Designing a minibinder against a DUF892 family protein

How can a small protein grip a helical surface made largely of greasy side chains, with a few positive charges among them? Nonpolar groups attract only at close range, while charged groups are costly to strip of water, so both shape and polarity come into play. The target is a DUF892 family protein from an Oscillospiraceae bacterium, and the binder has three helices.

Target sequence: MDTVRELLTEEECFSAVYKSAKMGAEAIINLLPKVTSDGLRSQMTRQLDGYERYAAAARRELERVGGPVKEENLIVRVTAKMGMAFHTLVDASTGHIAEMLIEGSNMNITDMTRLLNNCVDEEALRLVQEVVSFEGCNVEALKRYL

Starting binder: MPKIDISPEEAQELIDRLQEALEALASLPDPSEEEADALFEAFEEVLEIAQNVSDPEIRREFLEGIEELIEKF

The predicted pose of the binder on its target:
Amino acid sequence: MDTVRELLTEEECFSAVYKSAKMGAEAIINLLPKVTSDGLRSQMTRQLDGYERYAAAARRELERVGGPVKEENLIVRVTAKMGMAFHTLVDASTGHIAEMLIEGSNMNITDMTRLLNNCVDEEALRLVQEVVSFEGCNVEALKRYL
Amino acid sequence: MPKIDISPEEAQELIDRLQEALEALASLPDPSEEEADALFEAFEEVLEIAQNVSDPEIRREFLEGIEELIEKF
Repeated sequence: MDTVRELLTEEECFSAVYKSAKMGAEAIINLLPKVTSDGLRSQMTRQLDGYERYAAAARRELERVGGPVKEENLIVRVTAKMGMAFHTLVDASTGHIAEMLIEGSNMNITDMTRLLNNCVDEEALRLVQEVVSFEGCNVEALKRYL
Repeated sequence: MPKIDISPEEAQELIDRLQEALEALASLPDPSEEEADALFEAFEEVLEIAQNVSDPEIRREFLEGIEELIEKF
């Protein structure tokens, strides 16, 4: 299947960043109650703070351009929550939760990298690059909990 | 929760009902948070049932069916 490369508006890019950051924050919130390691909890709190900062930054840009500030589709959000509940049902060990978080961060890196390839607005590209770097740091920091 | 005796057909019926609810929610142009919360609560009830099925083969197949449903969406 041929990939059609369509350039994204700054509104579309900031909307994608907002949705991604809110999904990341929501995942942390859903998993935090299952965490027993103080170290992992501290790391997850730092990740939550980061996601909320990027959501706020993207929100400010959306408000500046008059774009809608909307979270991801509700079906995507509820099925993600279902997946987290399912996979922690039997195994909520520190290592498994860290693995789930790493997988989520790597998926976000992939999604945000697609934005780098399709968005031309320099401020949006700068924010997207910051999110990619942030998620890379998250993955490295989470490895000690595996 | 005590162990549960459930037939494979009854387990599949629960999965089918969850799938129907998910499809119904997905068909709405602006679904409500309340509808999504209710669906998640129903999902958690089905998970608890599946976890407590006494027959290990039925339990395994039930949990696999639930996972397949989640992955579709």

Every structure and binding effect described here is a computational prediction, not a measurement. Each step makes substitutions in the binder and is compared with the running best, initially the starting design.

1. Q: Binder Phe40 rests against target Lys81, Met82 and Ala85, and Gln51 against target Leu89, both from helix 2. What does Phe40Asp + Gln51Leu do? A: It is predicted to impair binding severely, and no reliable pose emerges. Trading a broad ring for a small charged group is a plausible cause, though the pair is not separated.

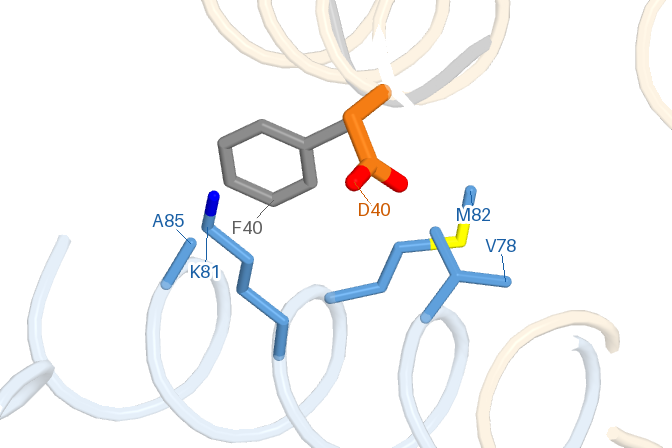
Phe40Asp overlaid on the earlier pose near target Lys81, Met82 and Ala85, with the old side chain gray, the new one orange and target residues blue. Here and below, any dashes link polar atoms that lie close in one sampled model; the text counts only contacts that most of the models share.

2. Q: Binder Leu63, in helix 3, contacts target Phe86. How does its isomer fare in Leu63Ile? A: The variant is far inferior by the score and cannot be placed confidently. Isoleucine is similarly greasy but branches nearer the backbone, so shape probably matters here.

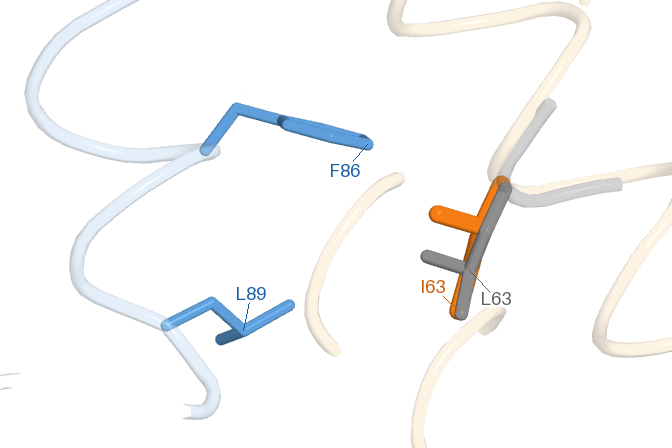
Leu63Ile overlaid on the earlier pose, with target Phe86 and Leu89.

3. Q: Binder Leu47, in helix 2, lies against target Phe86 and Leu89. What follows from Leu47Asp? A: It is expected to reduce affinity sharply. Asp47 holds no steady contact, the pose shifts, and binder Ala36 leaves target Leu74. A carboxylate likely gains nothing from these nonpolar neighbors to repay its lost water.

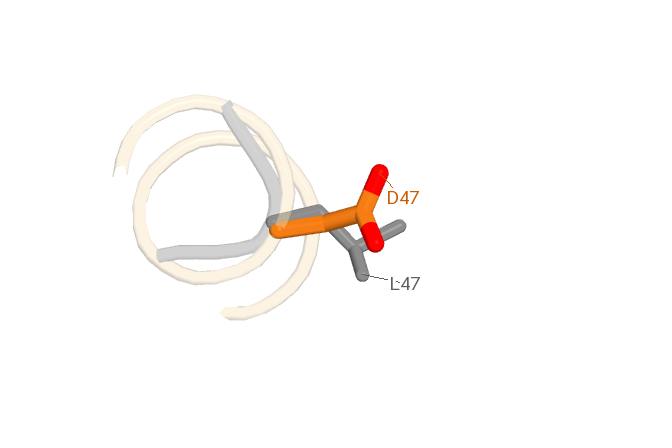
Leu47Asp, with the old binder overlaid on the new pose and no target residue near enough to draw.

4. Q: Binder Glu33, in helix 2, forms a salt bridge with target Arg77. What happens with Glu33Arg? A: A large loss of binding is predicted, and the pose becomes uncertain. The reversal presumably replaces attraction with repulsion between two arginines.

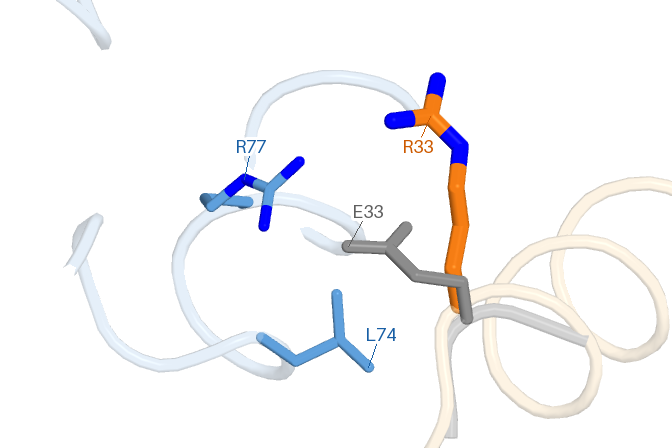
Glu33Arg overlaid on the earlier pose, with target Leu74 and Arg77.

5. Q: Glu33 pairs with target Arg77, while binder Ile70, in helix 3, covers target Met82, Gly83 and Phe86. What about Glu33Leu + Ile70Met? A: By the score, this is much inferior. Leu33 touches target Leu74 but cannot form the salt bridge, and Met70 keeps only Met82. Binder Ala26, Pro31 and Ala36 also lose their contacts with target Ile75 or Leu74, suggesting that one new greasy contact cannot offset the wider loosening.

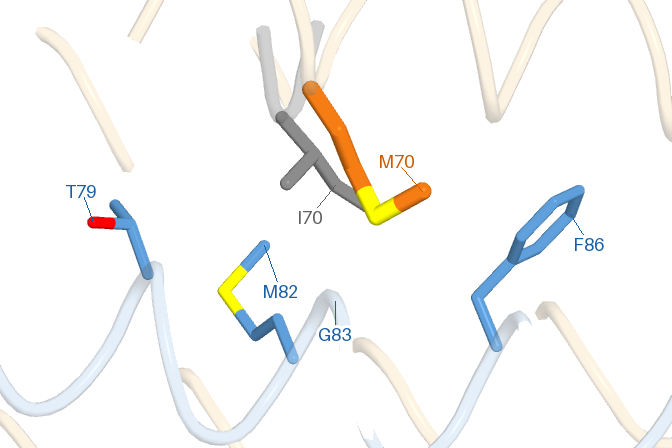
Ile70Met with target Thr79, Met82, Gly83 and Phe86.

6. Q: Binder Ile4, in the N-terminal loop, has no lasting target contact. What does Ile4Val bring? A: It is predicted to improve binding and becomes the running best. Val4 also stays off the target, so contacts do not explain the gain.

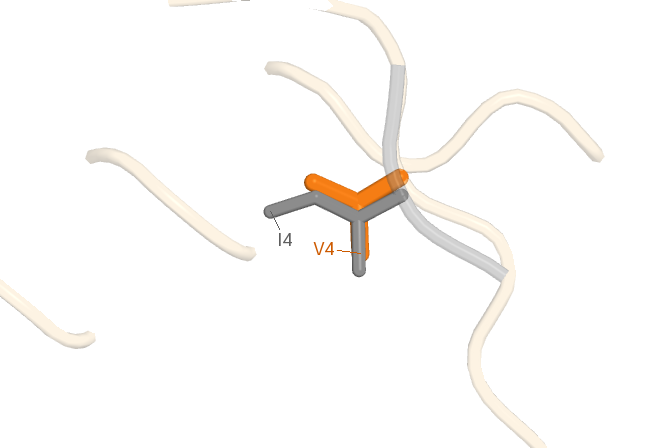
Ile4Val, with no target residue near enough to draw.

7. Q: Binder Glu57, in helix 3, has no lasting target contact either. What does Glu57Asp bring? A: It is expected to reduce affinity. Asp57 makes no steady contact, so the interface offers no explanation, although aspartate generally favors helices less than glutamate.

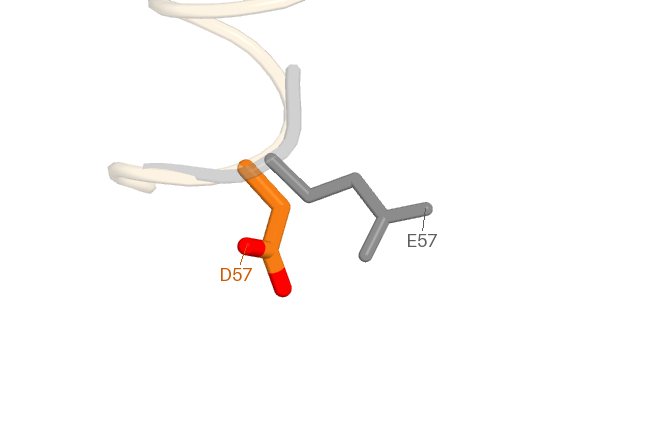
Glu57Asp, with no target residue near enough to draw.

8. Q: Phe40 meets target Lys81, Met82 and Ala85, and the binder's terminal Phe73 meets target Thr79. How does Phe40Tyr + Phe73Val compare? A: The pair is predicted to impair binding greatly. Tyr40 keeps the same partners, but Val73 no longer holds Thr79. Binder Glu33 trades its salt bridge for contact with target Leu74, while binder Leu22 and Pro31 lose target Met82 and Leu74, respectively. Either the added hydroxyl or the lost terminal ring could be responsible.

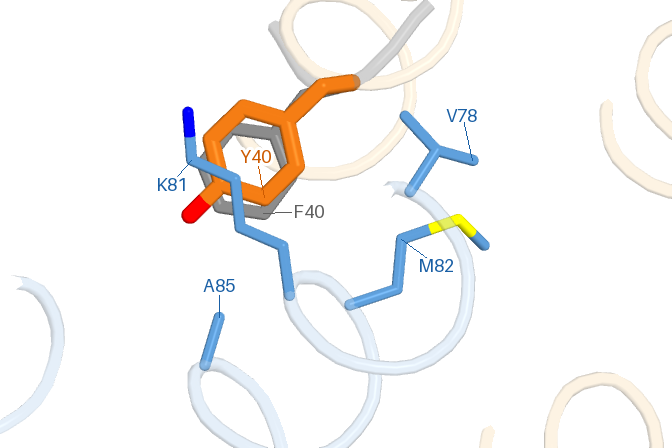
Phe40Tyr with target Val78, Lys81, Met82 and Ala85.

9. Q: In the running best, Leu47 touches target Ala85, Phe86 and Leu89, and Ile70 touches target Met82, Gly83 and Phe86. What comes of Leu47Ser + Ile70Leu? A: Expected affinity falls steeply, with no dependable pose. Serine removes nonpolar bulk and leucine changes the branching, so both may disturb the fit around target Phe86.

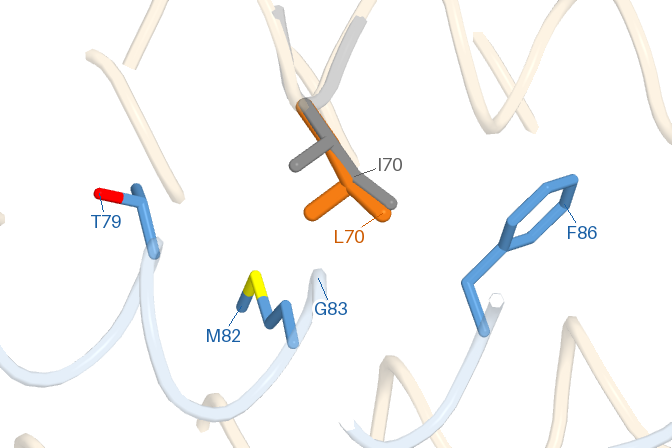
Ile70Leu overlaid on the earlier pose, with target Met82, Gly83 and Phe86.

10. Q: Binder Phe43, in helix 2, contacts target Met82, and Glu67, in helix 3, contacts target Phe86. What is the effect of Phe43Val + Glu67Tyr? A: The result is far inferior by the score, and its placement is unresolved. Valine may leave a gap beside Met82, or tyrosine may crowd Phe86.

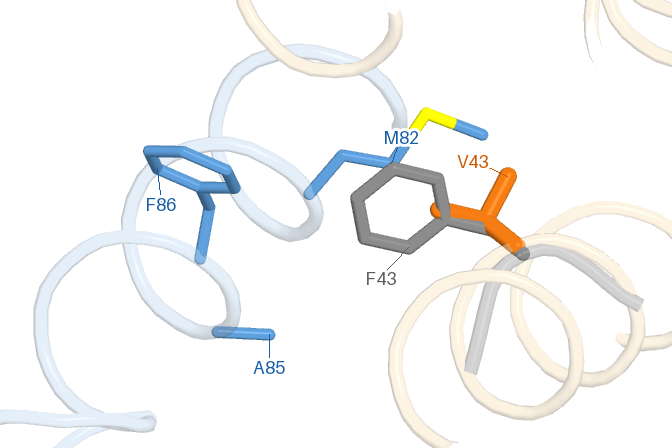
Phe43Val overlaid on the earlier pose, with target Met82, Ala85 and Phe86.

11. Q: Binder Ala26, in helix 1, meets target Ile75, and Ala36 meets target Leu74 and Val78. What does Ala26Leu + Ala36Arg do? A: It is expected to reduce affinity greatly, and no trustworthy complex forms. Either larger side chain may lack room, and Arg36 would also bring positive charge near target Arg77.

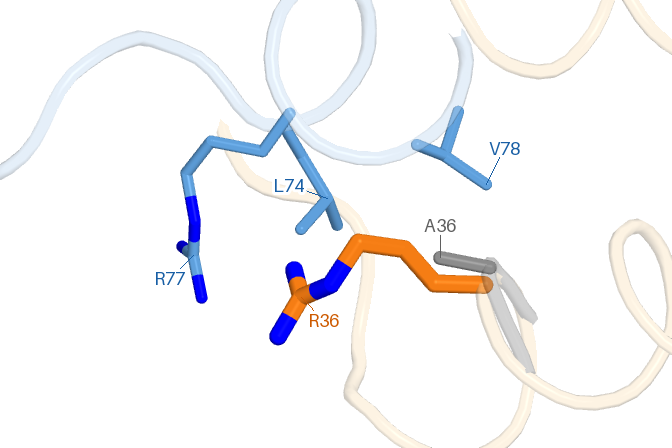
Ala36Arg overlaid on the earlier pose, with target Leu74, Arg77 and Val78.

12. Q: Glu33 still pairs with target Arg77. How does Glu33Arg behave in a binder carrying Val4? A: Again it is predicted to impair binding severely, leaving the pose undetermined. The repeat supports the inference that like charges clash here.

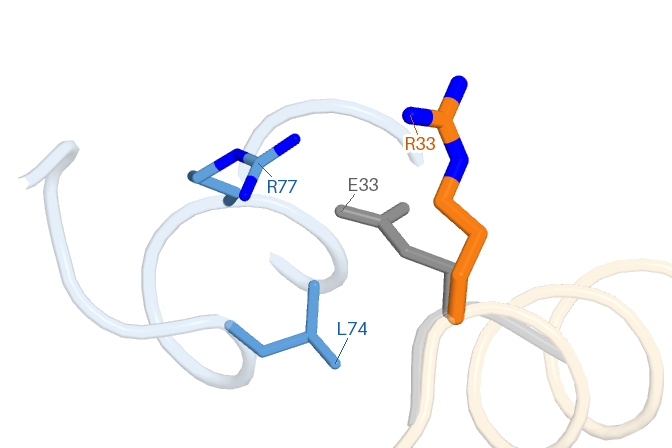
Glu33Arg overlaid on the running best's pose, with target Leu74 and Arg77.

13. Q: Phe43 and Ile70 share target Met82, with Ile70 also reaching target Gly83 and Phe86. What about Phe43Leu + Ile70Glu? A: The score ranks it far inferior, and no convincing pose is found. Charge on this nonpolar patch is a likely liability, though losing the ring may contribute.

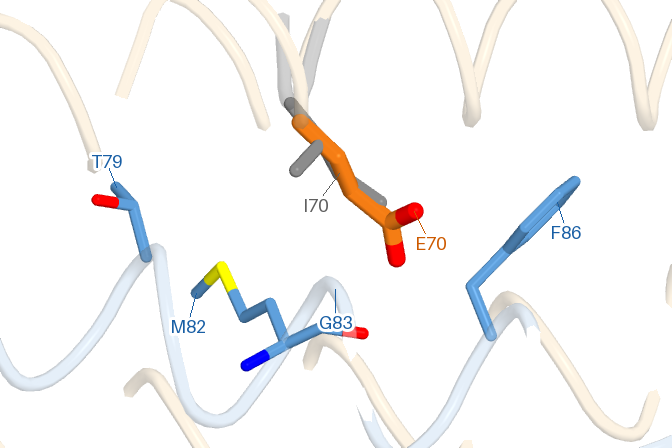
Ile70Glu overlaid on the earlier pose, with target Met82, Gly83 and Phe86.

14. Q: Ala26 sits against target Ile75, and Phe43 against target Met82. How does Ala26Asp + Phe43Tyr fare? A: A large drop in affinity is expected, with no settled arrangement. Each substitution puts a polar group at a greasy contact, where it may lack a hydrogen-bond partner.

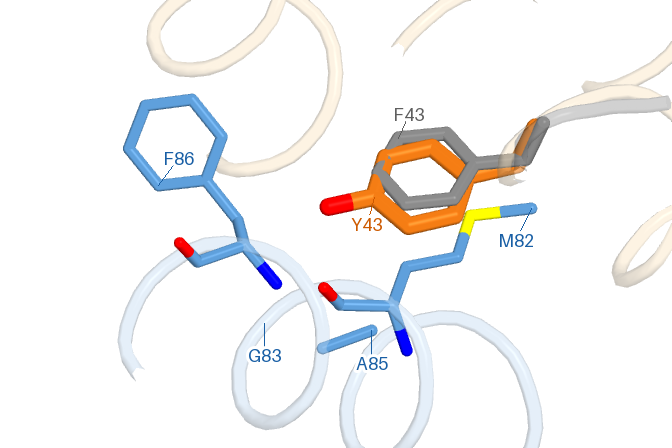
Phe43Tyr overlaid on the earlier pose, with target Met82, Gly83, Ala85 and Phe86.

15. Q: Ala36 contacts target Leu74 and Val78, while binder Glu41, also in helix 2, has no steady target partner. What does Ala36Gly + Glu41Arg do? A: It is superior by the score, and both substitutions enter the running best. Gly36 only grazes those target residues, Arg41 makes no lasting contact, and binder Leu25 gains target Leu74. Removing a methyl may let Leu74 settle toward helix 1, but neither substitution can be credited alone.

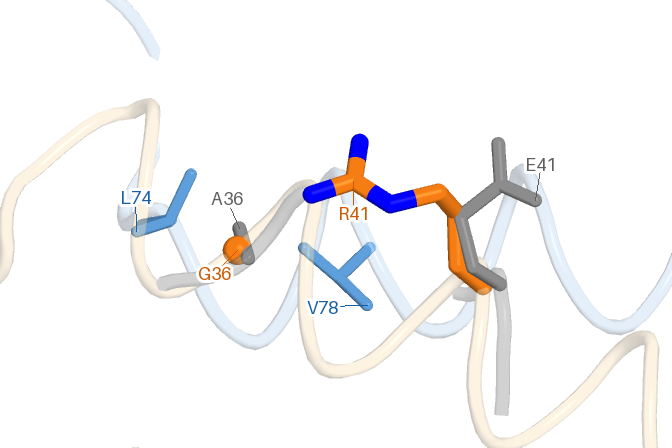
Ala36Gly + Glu41Arg with target Leu74 and Val78.

16. Q: Phe40 still spans target Lys81, Met82 and Ala85. What follows from Phe40Lys? A: It is predicted to impair binding heavily, and the binder cannot be positioned reliably. Lysine lacks the flat ring and may repel Lys81. Since aspartate also featured in a large predicted loss, nonpolar packing seems more important here than charge pairing.

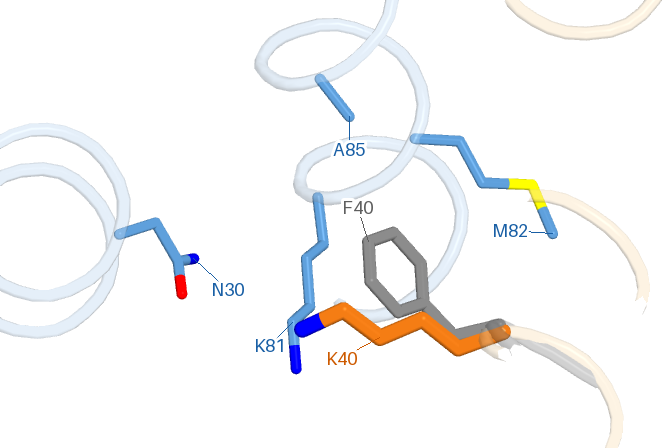
Phe40Lys overlaid on the earlier pose, with target Asn30, Lys81, Met82 and Ala85.

17. Q: Glu67 touches target Phe86, and Phe73 touches target Thr79. What is the effect of Glu67Arg + Phe73Trp? A: Expected affinity is about unchanged, so the running best stays. Arg67 keeps Phe86, perhaps through its carbon stem, and Trp73 reaches target Ile75 as well as Thr79. Binder Leu39 moves from target Met82 to Val78, and Ile70 loses Met82, so gains and losses may cancel.

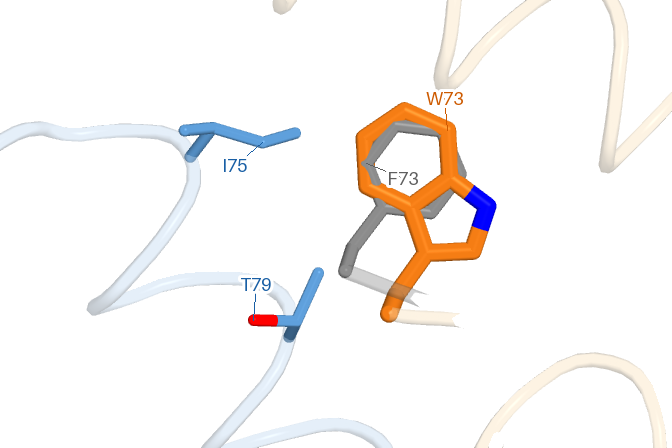
Phe73Trp with target Ile75 and Thr79.

18. Q: Gln51 lies against target Leu89. What happens with Gln51Ala? A: The variant is roughly equal by the score and is not kept. Ala51 still touches Leu89, suggesting that the glutamine's amide adds little.

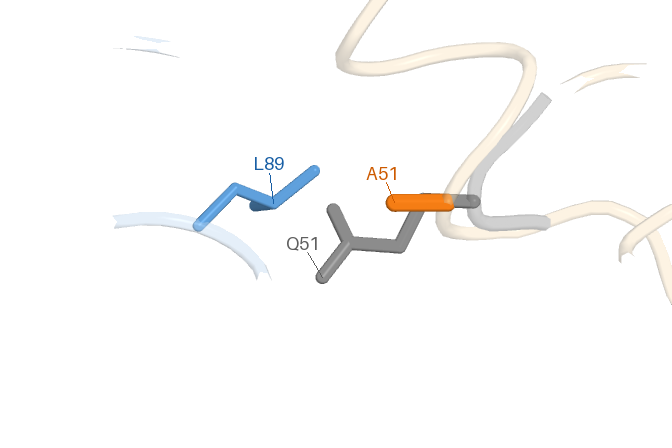
Gln51Ala with target Leu89.

19. Q: Leu47 contacts target Ala85, Phe86 and Leu89, and Glu67 shares Phe86. How does Leu47Glu + Glu67Asp compare? A: It is expected to reduce affinity drastically, and no credible pose results. Charge at position 47 is the likely problem, as in step 3, though the shorter Asp67 may contribute.

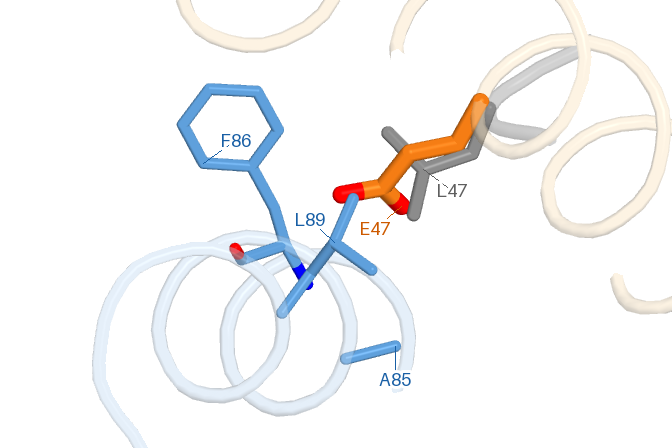
Leu47Glu overlaid on the earlier pose, with target Ala85, Phe86 and Leu89.

The overall best is the step 15 design, carrying Ile4Val + Ala36Gly + Glu41Arg. It is far superior to the start by the score, and its interface is predicted with confidence.

Final binder: MPKVDISPEEAQELIDRLQEALEALASLPDPSEEEGDALFRAFEEVLEIAQNVSDPEIRREFLEGIEELIEKF

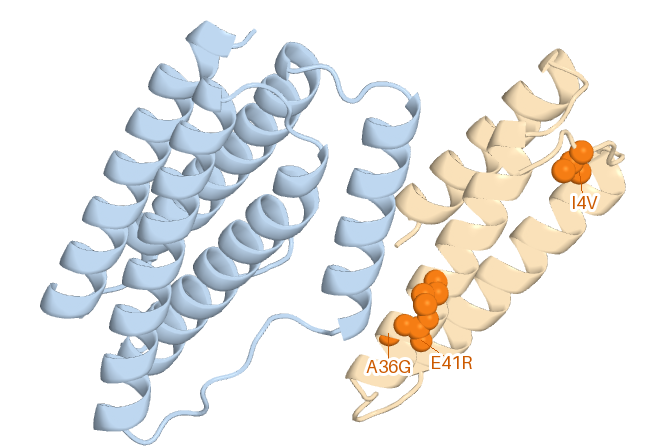
The final complex, with the target pale blue, the binder pale orange and side chains that differ from the start as orange spheres.

What does this target want? The predictions favor closely fitted nonpolar side chains around target Met82 and Phe86. Binder Leu22, Leu39, Phe40, Phe43 and Ile70 meet Met82, while Leu47, Leu63, Ile66 and Ile70 meet Phe86. Single substitutions support keeping Phe40, Leu47 and Leu63, along with acidic Glu33 opposite target Arg77. The case for Phe43 and Ile70 rests on paired changes.

Near target Leu74 and Ile75, the predictions favor binder Leu25 and Pro31 with small residues at positions 26 and 36, though the small residues were varied only in pairs. There appears to be more freedom at binder position 51, which accepts alanine, and at 67 and 73, where a long side chain and an aromatic ring can be replaced in kind together. The changes to avoid are charge on the greasy patch, a positive residue facing target Arg77, and altered branching at binder position 63.